Our target is phosphoadenosine phosphosulphate reductase, an enzyme of sulphate assimilation. The site is a largely helical surface, where a hydrophobic patch and a short loop lie among charged side chains.

Here is the target: MGNNKIVCWWSGGITSAVACKLAIDIYGTDNCRVIMIDTKNEHPDTYRFKNDCEKWYGLSIEIITGIGEKYGNIFDVWRKHKSLNTATGAICSTNLKRLVREKWEKTNEFKHQVFGFEFDKKEFNRALSMTLNHGTRTKAIYPLLLFGYDKKDCLKIVEEQGIEVPLMYQLGFQNNNCFGSGLTPNGQ

And here is the starting binder, a nanobody of 122 residues: QVQLQESGGGLVQAGDSLRLSCTTSGSIFSTSAMGWFRQAPGEEREFGASIKPSGSTDYADSVKGRFTISRDNAKNTVYLQMNSLKAEDTAVYYCAAMGYVGSRNPGLWRYWGQGTQVTVSS

Predicted complex (target, then binder):
């Protein structure tokens, strides 16, 4: 008898926040867990947004602190994976979050994992790649793609709840979304 | 326990206007695409219009230019303004919520109202 739940990954952004809410609307609060990977590099406003989303969902957002339990800190991640891009922050945070989630997948049971890929071509291709290459492992579902919601829809949804959109969302999407200063990636 | 309640139907003459309303109970309105479908006697339920949370709309060709869908998120209400009504618009009009992407297919909508009759006399 599985107590397998829908695991909703909450990243601090409006797209993941709406994807989590959609999953809760579909499956019910009793069948969902909402989990944040806290790399300890988050803007303080992310935690305000977390609290607002918890009230919205009627669920607590669980925190897992990453491979830091195993690796200690971002320095240890950099040394073990030896990427120049991971040494500069934004790339390290993304790599750290992915590694933590992948470790979590190996040690936890779940029915599905919810990802907040928005309805645009780039994000659709990311979801397609995850499904084709890792679908059995991730059991991923993509509510924003399923309902055809892009970032404008998600922004409207969050604002209409009376929730102030994250300051970090605006800064993160423009300045440090996996890019690191001086290491213009990346296009990521 | 999502419930959709339509109102505003009635008997009108061809050329008249009518405004339908649909109020949603429960917490899903703000995350939902909302839609209006209609079913004439002896026919299948057909798509009329839909509106996403962003305000983006889609219309069936048969009503485009005459019908306007809108939403008031503060009131959890979706509207269908129907202008220049024709006898062919006579149907039961159904409100629907949480439609999947590209969802002119009624089977791709999660929640439904009970419908309101619109009759257009010629």
């Amino acid at each position: 008898m599985g107590n397998n739940k829908i695991v909703c990954w909450w990243s601090g952004g409006i797209t993941s926040a709406v994807a989590c809410k959609l999953a809760i609307d579909i499956y019910g609060t009793d069948n969902c867990r909402v989990i944040m990977i806290d790399t300890k590099n988050e803007h303080p406003d992310t935690y305000r947004f977390k609290n607002d989303c918890e009230k919205w969902y009627g669920l607590s957002i669980e925190i897992i602190t990453g491979i830091g339990e195993k690796y200690g800190n971002i320095f240890d991640v950099w040394r073990k994976h030896k990427s120049l891009n991971t040494a500069t922050g934004a790339i390290c945070s993304t790599n750290l979050k992915r590694l933590v989630r992948e470790k979590w997948e190996k040690t936890n049971e779940f029915k599905h994992q919810v990802f907040g890929f928005e309805f645009d071509k780039k994000e659709f291709n990311r979801a397609l790649s995850m499904t084709l290459n890792h679908g059995t492992r991730t059991k991923a579902i993509y509510p924003l793609l399923l309902f055809g919601y892009d970032k404008k829809d998600c922004l409207k949804i969050v604002e209409e709840q009376g929730i102030e959109v994250p300051l970090m969302y605006q800064l993160g999407f423009q300045n440090n979304n996996c890019f690191g200063s001086g290491l213009t990636p990346n296009g990521q | 326990q999502v419930q959709l309640q339509e109102s505003g139907g009635g008997l009108v003459q061809a050329g008249d206007s009518l405004r339908l309303s649909c109020t949603t109970s429960g917490s899903i309105f703000s995350t939902s695409a909302m839609g209006w479908f209609r079913q004439a006697p002896g026919e299948e339920r057909e798509f009329g219009a839909s509106i996403k949370p962003s305000g983006s709309t889609d219309y069936a060709d048969s009503v485009k230019g005459r019908f306007t869908i809108s939403r008031d998120n503060a009131k959890n209400t979706v509207y269908l303004q129907m202008n220049s009504l024709k006898a062919e618009d006579t149907a039961v009009y159904y409100c629907a919520a949480m439609g999947y992407v590209g969802s002119r297919n009624p089977g791709l909508w999660r929640y439904w109202g009970q419908g309101t009759q619109v009759t257009v006399s010629s």

Every structure and every shift in binding I describe comes from computation, and none has been measured. Numbering runs sequentially along each chain and follows no antibody scheme.

At the start, the nanobody's CDR1 meets target Asp25 and Tyr149, and its CDR2 sits against target Gly148, Tyr149, Asp153 and Ile157. CDR3 covers target Phe119, Leu146 and Phe147, and also reaches Ile26. Each design makes changes to the best nanobody so far, which I call the template.

## Design 1

Introduce K52L, M98L and Y100F, and what you get is a large decline in predicted binding. In the template, CDR2's Lys52 forms a salt bridge with target Asp153 and a hydrogen bond to the Gly148 backbone, while CDR3's Met98 and Tyr100 rest on target Phe147. Leucine's side chain can supply neither of lysine's bonds, so I suspect K52L, though there is no reliable pose to inspect.

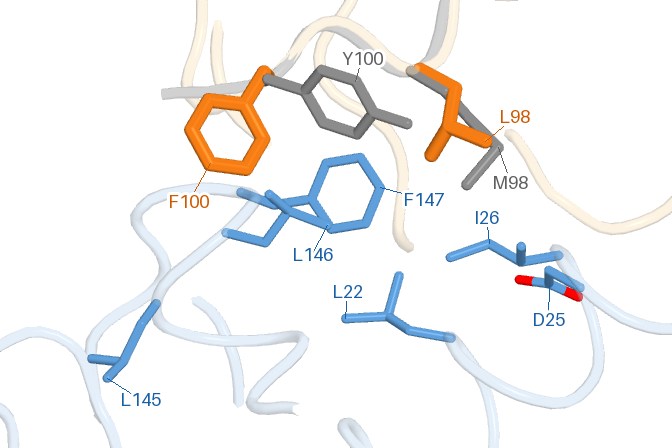
Y100F and M98L are laid onto the template's pose near target Leu146 and Phe147, with old side chains gray, new ones orange and target residues blue. The close-ups each come from a single predicted structure, whose polar contacts are dashed; the text counts only contacts that most of the models share.

## Design 2

Per the model, binding after I28H, T31L and R110Y moves downward. In CDR1, His28 gains a hydrogen bond to target Asp25, while Leu31 gives one up and leans on target Lys21 and Ile157. CDR3's Arg110 bonds to the backbone of target Ile26, but its replacement finds no lasting partner. The losses may outweigh the new packing.

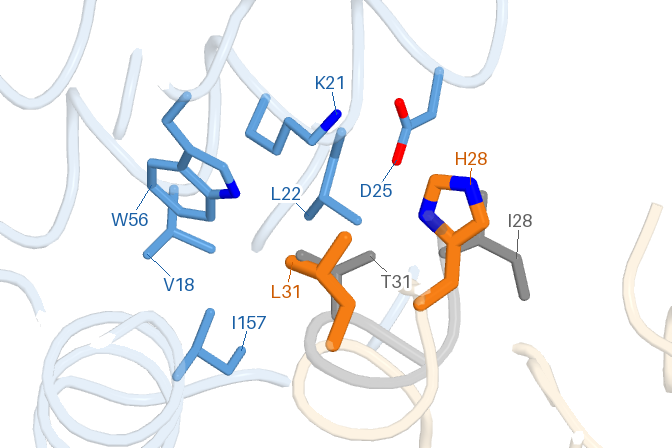
T31L and I28H appear beside target Lys21, Asp25 and Ile157.

## Design 3

My guess, going by the prediction, is that P53V, S54T and Y100F together weaken binding. CDR2 loses Ser54's hydrogen bonds to target Asp153, Pro53's contact with target Tyr149, and Lys52's bond to target Gly148. In CDR3, Phe100 keeps target Phe147 but loses Leu146. Rigid proline and small serine may seat CDR2 better than branched side chains do.

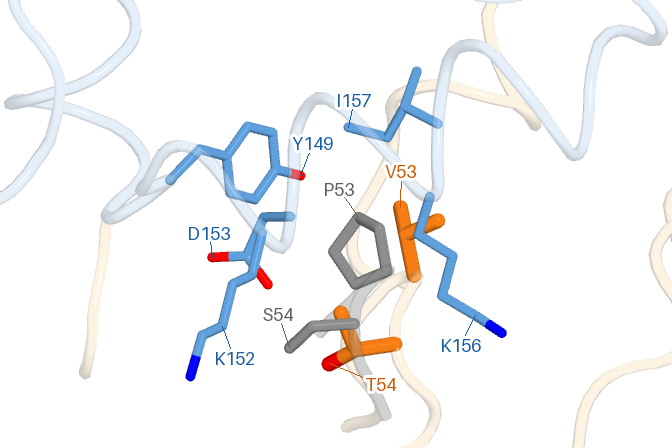
S54T and P53V are shown with target Tyr149, Asp153 and Ile157.

## Design 4

The K52L, V101I, R110D variant is set against the template, and its computed binding is far inferior. It cannot be placed with confidence, so we reason from the old contacts. The binder's Lys52 no longer offers a charge to target Asp153, and binder position 110 turns negative near target Ile26 and its acidic neighbour Asp25. Either could be costly.

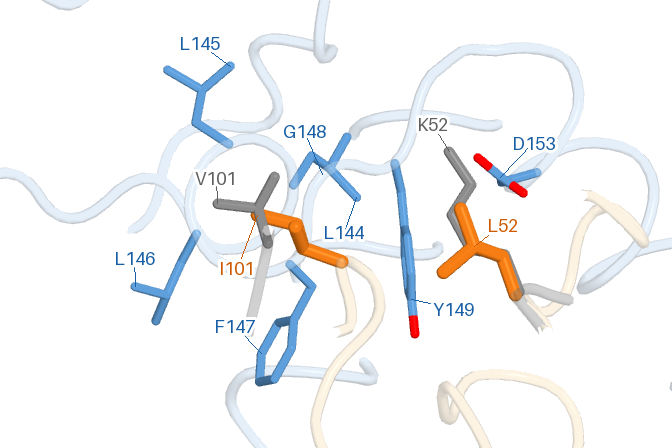
V101I and K52L are overlaid on the template's pose near target Leu146, Gly148 and Asp153.

## Design 5

According to the prediction, the S30Y, G99S, Y100E variant binds far worse than the template. The binder's Ser30 and Gly99 only graze the target, whereas its Tyr100 lies against target Leu146 and Phe147. A charged glutamate probably suits that oily patch poorly, although the new pose is too uncertain to confirm it.

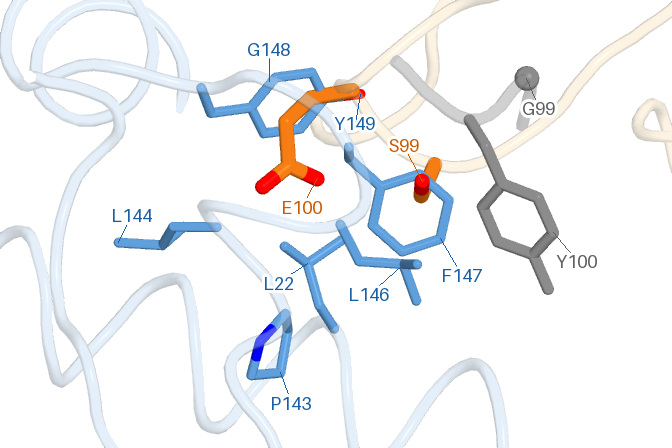
Y100E and G99S are placed on the template's pose beside target Leu146 and Phe147.

## Design 6

Make the changes T31L, P53G and R110D, and you get a steep fall in predicted binding. No dependable pose emerges. Glycine removes the CDR2 proline ring that rests on target Tyr149 and Ile157, and may loosen the loop. The binder also gives up the side chains that bond to target Asp25 and Ile26.

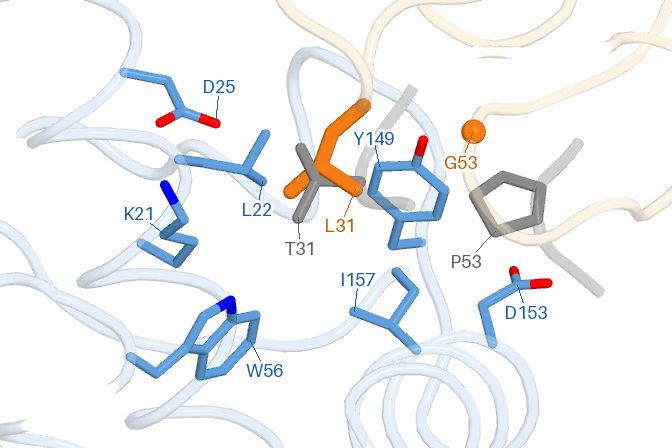
T31L and P53G are drawn with target Asp25, Tyr149 and Ile157.

## Design 7

With A33T, Y100F and V101I, modelled binding moves upward. CDR1's Thr33 keeps the backbone hydrogen bond to target Tyr149 and adds one through its hydroxyl. In CDR3, Phe100 still covers target Leu146 and Phe147, so tyrosine's hydroxyl looks dispensable.

The binder's Ile101 loses target Phe147 but retains Phe119, Gly148 and the backbone pairing with Leu146. Its Ser54 sheds a backbone bond to target Asp153. I cannot divide the credit, and all three changes go into the new template.

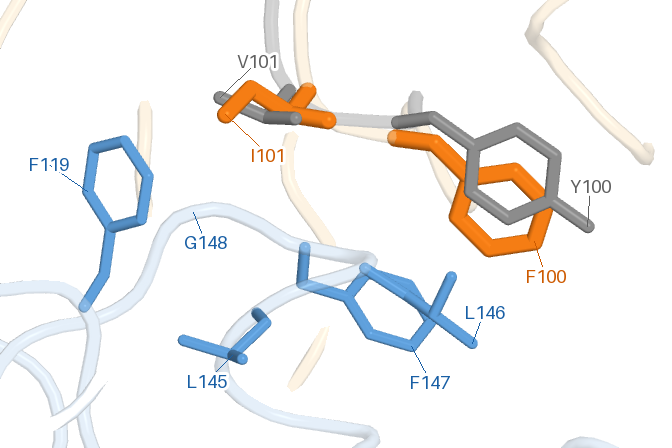
V101I and Y100F appear with target Phe119, Leu146 and Phe147.

## Design 8

I expect from the model that P53D, M98R and G99V greatly weaken binding. There is no trustworthy pose, but in the template the binder's Pro53 touches target Tyr149 and Ile157, and its Met98 touches target Asp25 and Phe147. Charges may fit these largely nonpolar contacts badly, especially an aspartate so near target Asp153.

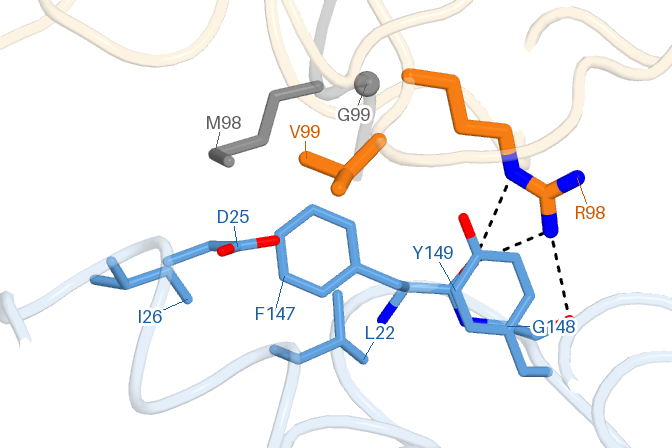
M98R and G99V are shown near target Asp25, Ile26 and Phe147.

## Design 9

Set against the template, the S27Y, S32T, I101T variant has much poorer predicted binding. CDR1's Ser27 and Ser32 make only glancing contact, while CDR3's Ile101 nestles against target Phe119 and Leu146. Polar threonine may be unwelcome there, though with the pose unresolved, the larger CDR1 side chains remain suspects too.

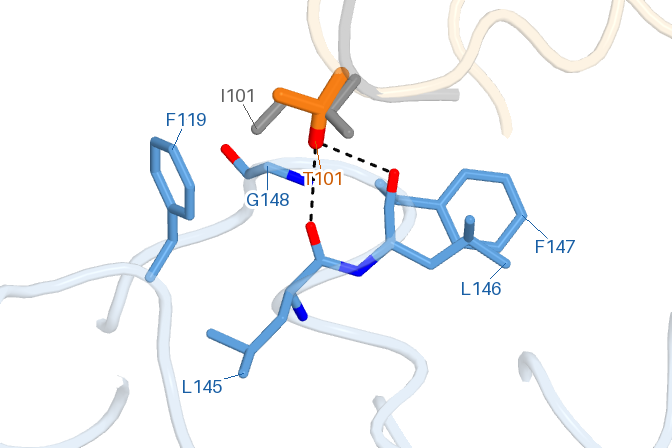
I101T is drawn beside target Phe119, Leu146 and Gly148.

## Design 10

The prediction has the T31L, S32A, T33P variant binding far worse than the template. CDR1's Thr33 holds target Tyr149 through both backbone and side chain. Proline has neither a backbone NH nor a hydroxyl, which offers a plausible explanation, but we have no firm structure to check it against.

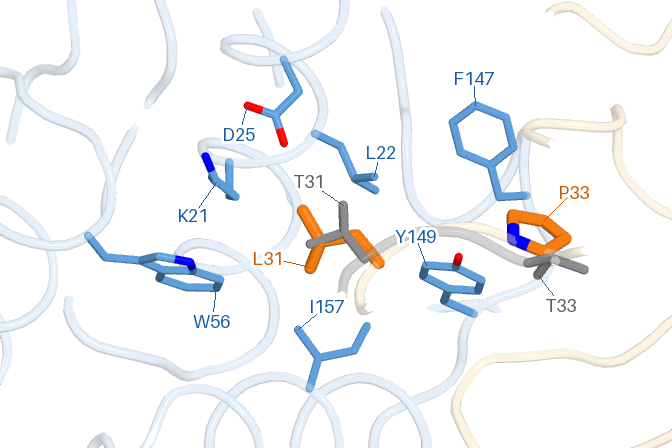
T31L and T33P appear near target Leu22, Asp25 and Tyr149.

## Design 11

Bring in S32L, K52F and R110D, and the result is a sharp drop in computed binding. The model finds no convincing placement. As in design 4, the binder loses the lysine paired with target Asp153 and reverses the charge beside target Ile26, which suggests that these positive side chains matter.

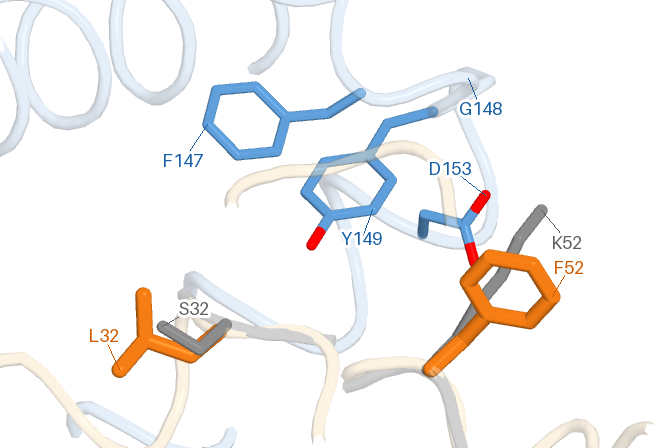
K52F and S32L are laid onto the template's pose by target Gly148, Tyr149 and Asp153.

## Design 12

In the model, S30I, G99F and R110L send binding a long way down. They remove the side chains through which binder Ser30 bonds to target Gln161 and binder Arg110 to target Ile26. A ring at binder position 99 might also crowd target Phe147, but the pose is too doubtful to tell.

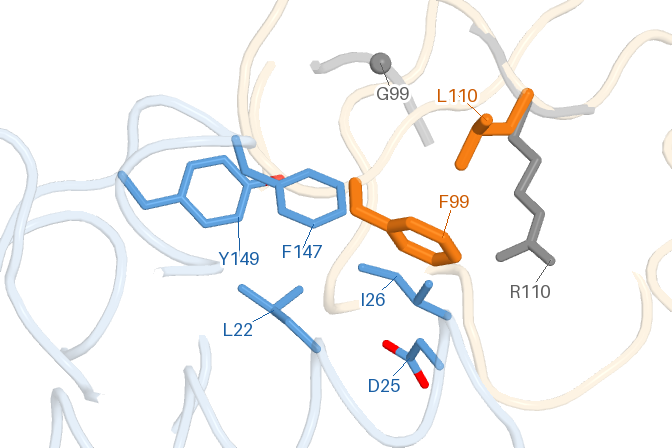
G99F and R110L are overlaid on the template's pose near target Asp25, Ile26 and Phe147.

## Design 13

My reading of the prediction is that T31L, S32N and M98G strengthen binding. CDR1's Leu31 gives up threonine's hydrogen bond to target Asp25, but fits against Lys21, Leu22 and Asp25 and keeps its backbone bond to Tyr149. The binder's Asn32 and Gly98 merely brush the surface.

Elsewhere, binder Ser54 regains its backbone bond to target Asp153, while binder Thr33 and Arg110 each lose a hydrogen bond. Notice that T31L also appears in designs 2, 6 and 10, so its company evidently matters. Perhaps removing methionine lets the loops settle differently. This design becomes the template.

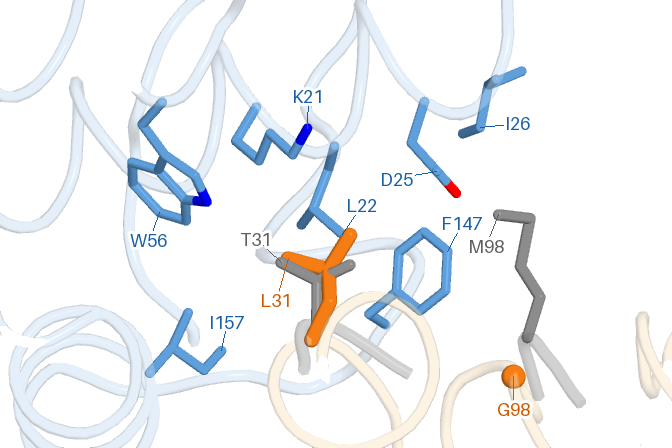
T31L and M98G are shown with target Lys21, Leu22, Asp25 and Phe147.

## Design 14

Compare the K52I, I101V, N105R variant with the template, and its modelled binding proves far inferior. No clear pose results. In CDR3, valine simply restores the starting residue, and Asn105 has no persistent contact to lose. Suspicion falls again on removing the binder's Lys52 from target Asp153 and Gly148.

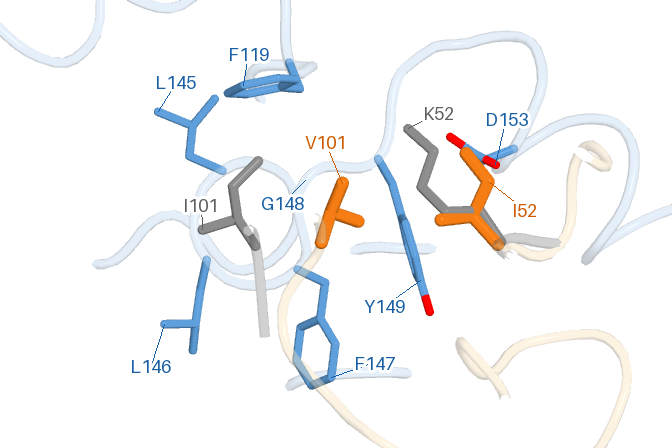
I101V and K52I are placed on the template's pose near target Phe119, Leu146 and Asp153.

## Design 15

According to the model, the G26Y, L31I, Y111V variant binds much worse than the template. Yet CDR1's Tyr26 gains hydrogen bonds to the backbone of target Glu160 and Gln161, and its Ile31 still meets target Lys21 and Leu22. In CDR3, position 111 loses a faint contact with target Asp25, and neighbouring Arg110 loses its salt bridge to that residue. This may contribute, but the contacts do not explain so large a fall.

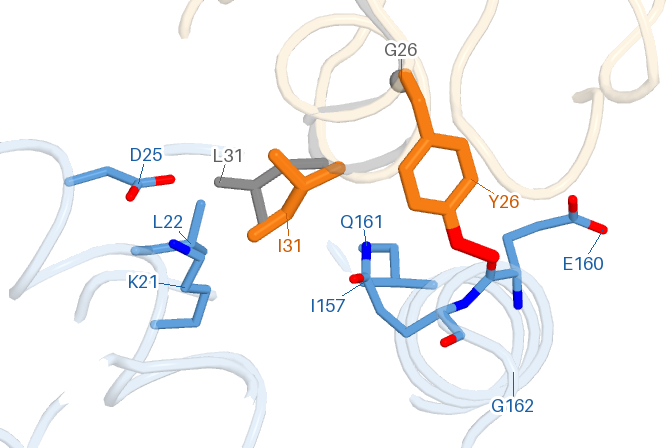
L31I and G26Y appear with target Lys21, Leu22, Glu160 and Gln161.

## Design 16

Introduce S30G, T33Y and K52F, and you get a large loss of predicted binding. The binder forfeits Ser30's bond to target Gln161 and Lys52's salt bridge to target Asp153. The new rings may also crowd the target loop around Tyr149, though their placement is uncertain.

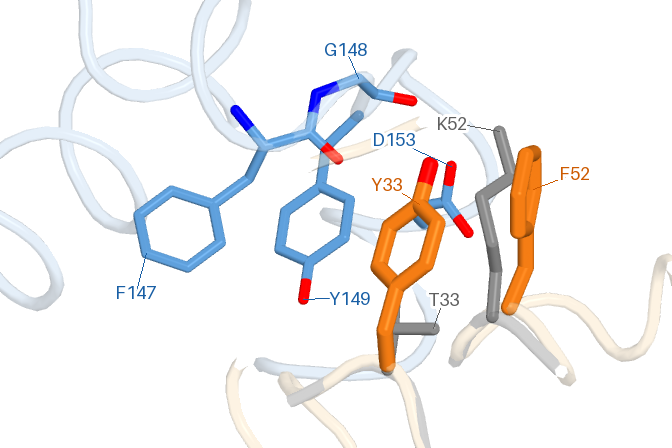
K52F and T33Y are laid onto the template's pose beside target Gly148, Tyr149 and Asp153.

## What this target wants

The best overall is design 13, which carries T31L, S32N, A33T, M98G, Y100F and V101I. It is predicted to bind far better than the start, and its interface is modelled with confidence.

Here is its sequence: QVQLQESGGGLVQAGDSLRLSCTTSGSIFSLNTMGWFRQAPGEEREFGASIKPSGSTDYADSVKGRFTISRDNAKNTVYLQMNSLKAEDTAVYYCAAGGFIGSRNPGLWRYWGQGTQVTVSS

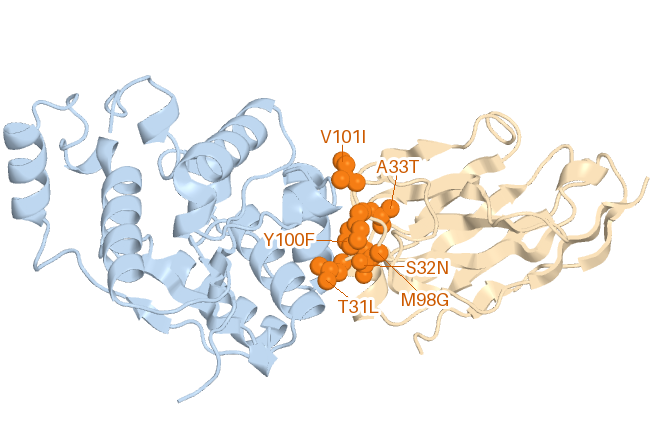
The whole final complex shows the target in pale blue and the binder in pale orange, with side chains that differ from the start as orange spheres.

The predictions favor nonpolar side chains on the target's hydrophobic surfaces. The binder's Phe100 and Ile101 cover target Phe119, Leu146 and Phe147, its Leu31 lies by target Leu22, and its Pro53 rests on target Tyr149 and Ile157. Backbone hydrogen bonds tie binder positions 31 and 33 to target Tyr149, and position 101 to target Leu146.

Around that core, they favor positive charges facing the target's acids, with binder Lys52 at target Asp153 and binder Arg110 at target Asp25. Small polar side chains complete the rim, with binder Ser54 bonding to target Asp153 and binder Ser30 to target Gln161.

They disfavor designs that replace the binder's Lys52, Pro53 or Arg110, put glutamate at 100 or threonine at 101, or place proline or a bulky ring at 33. Since every change comes in a group, take these as patterns in the predictions, with no single change tested alone.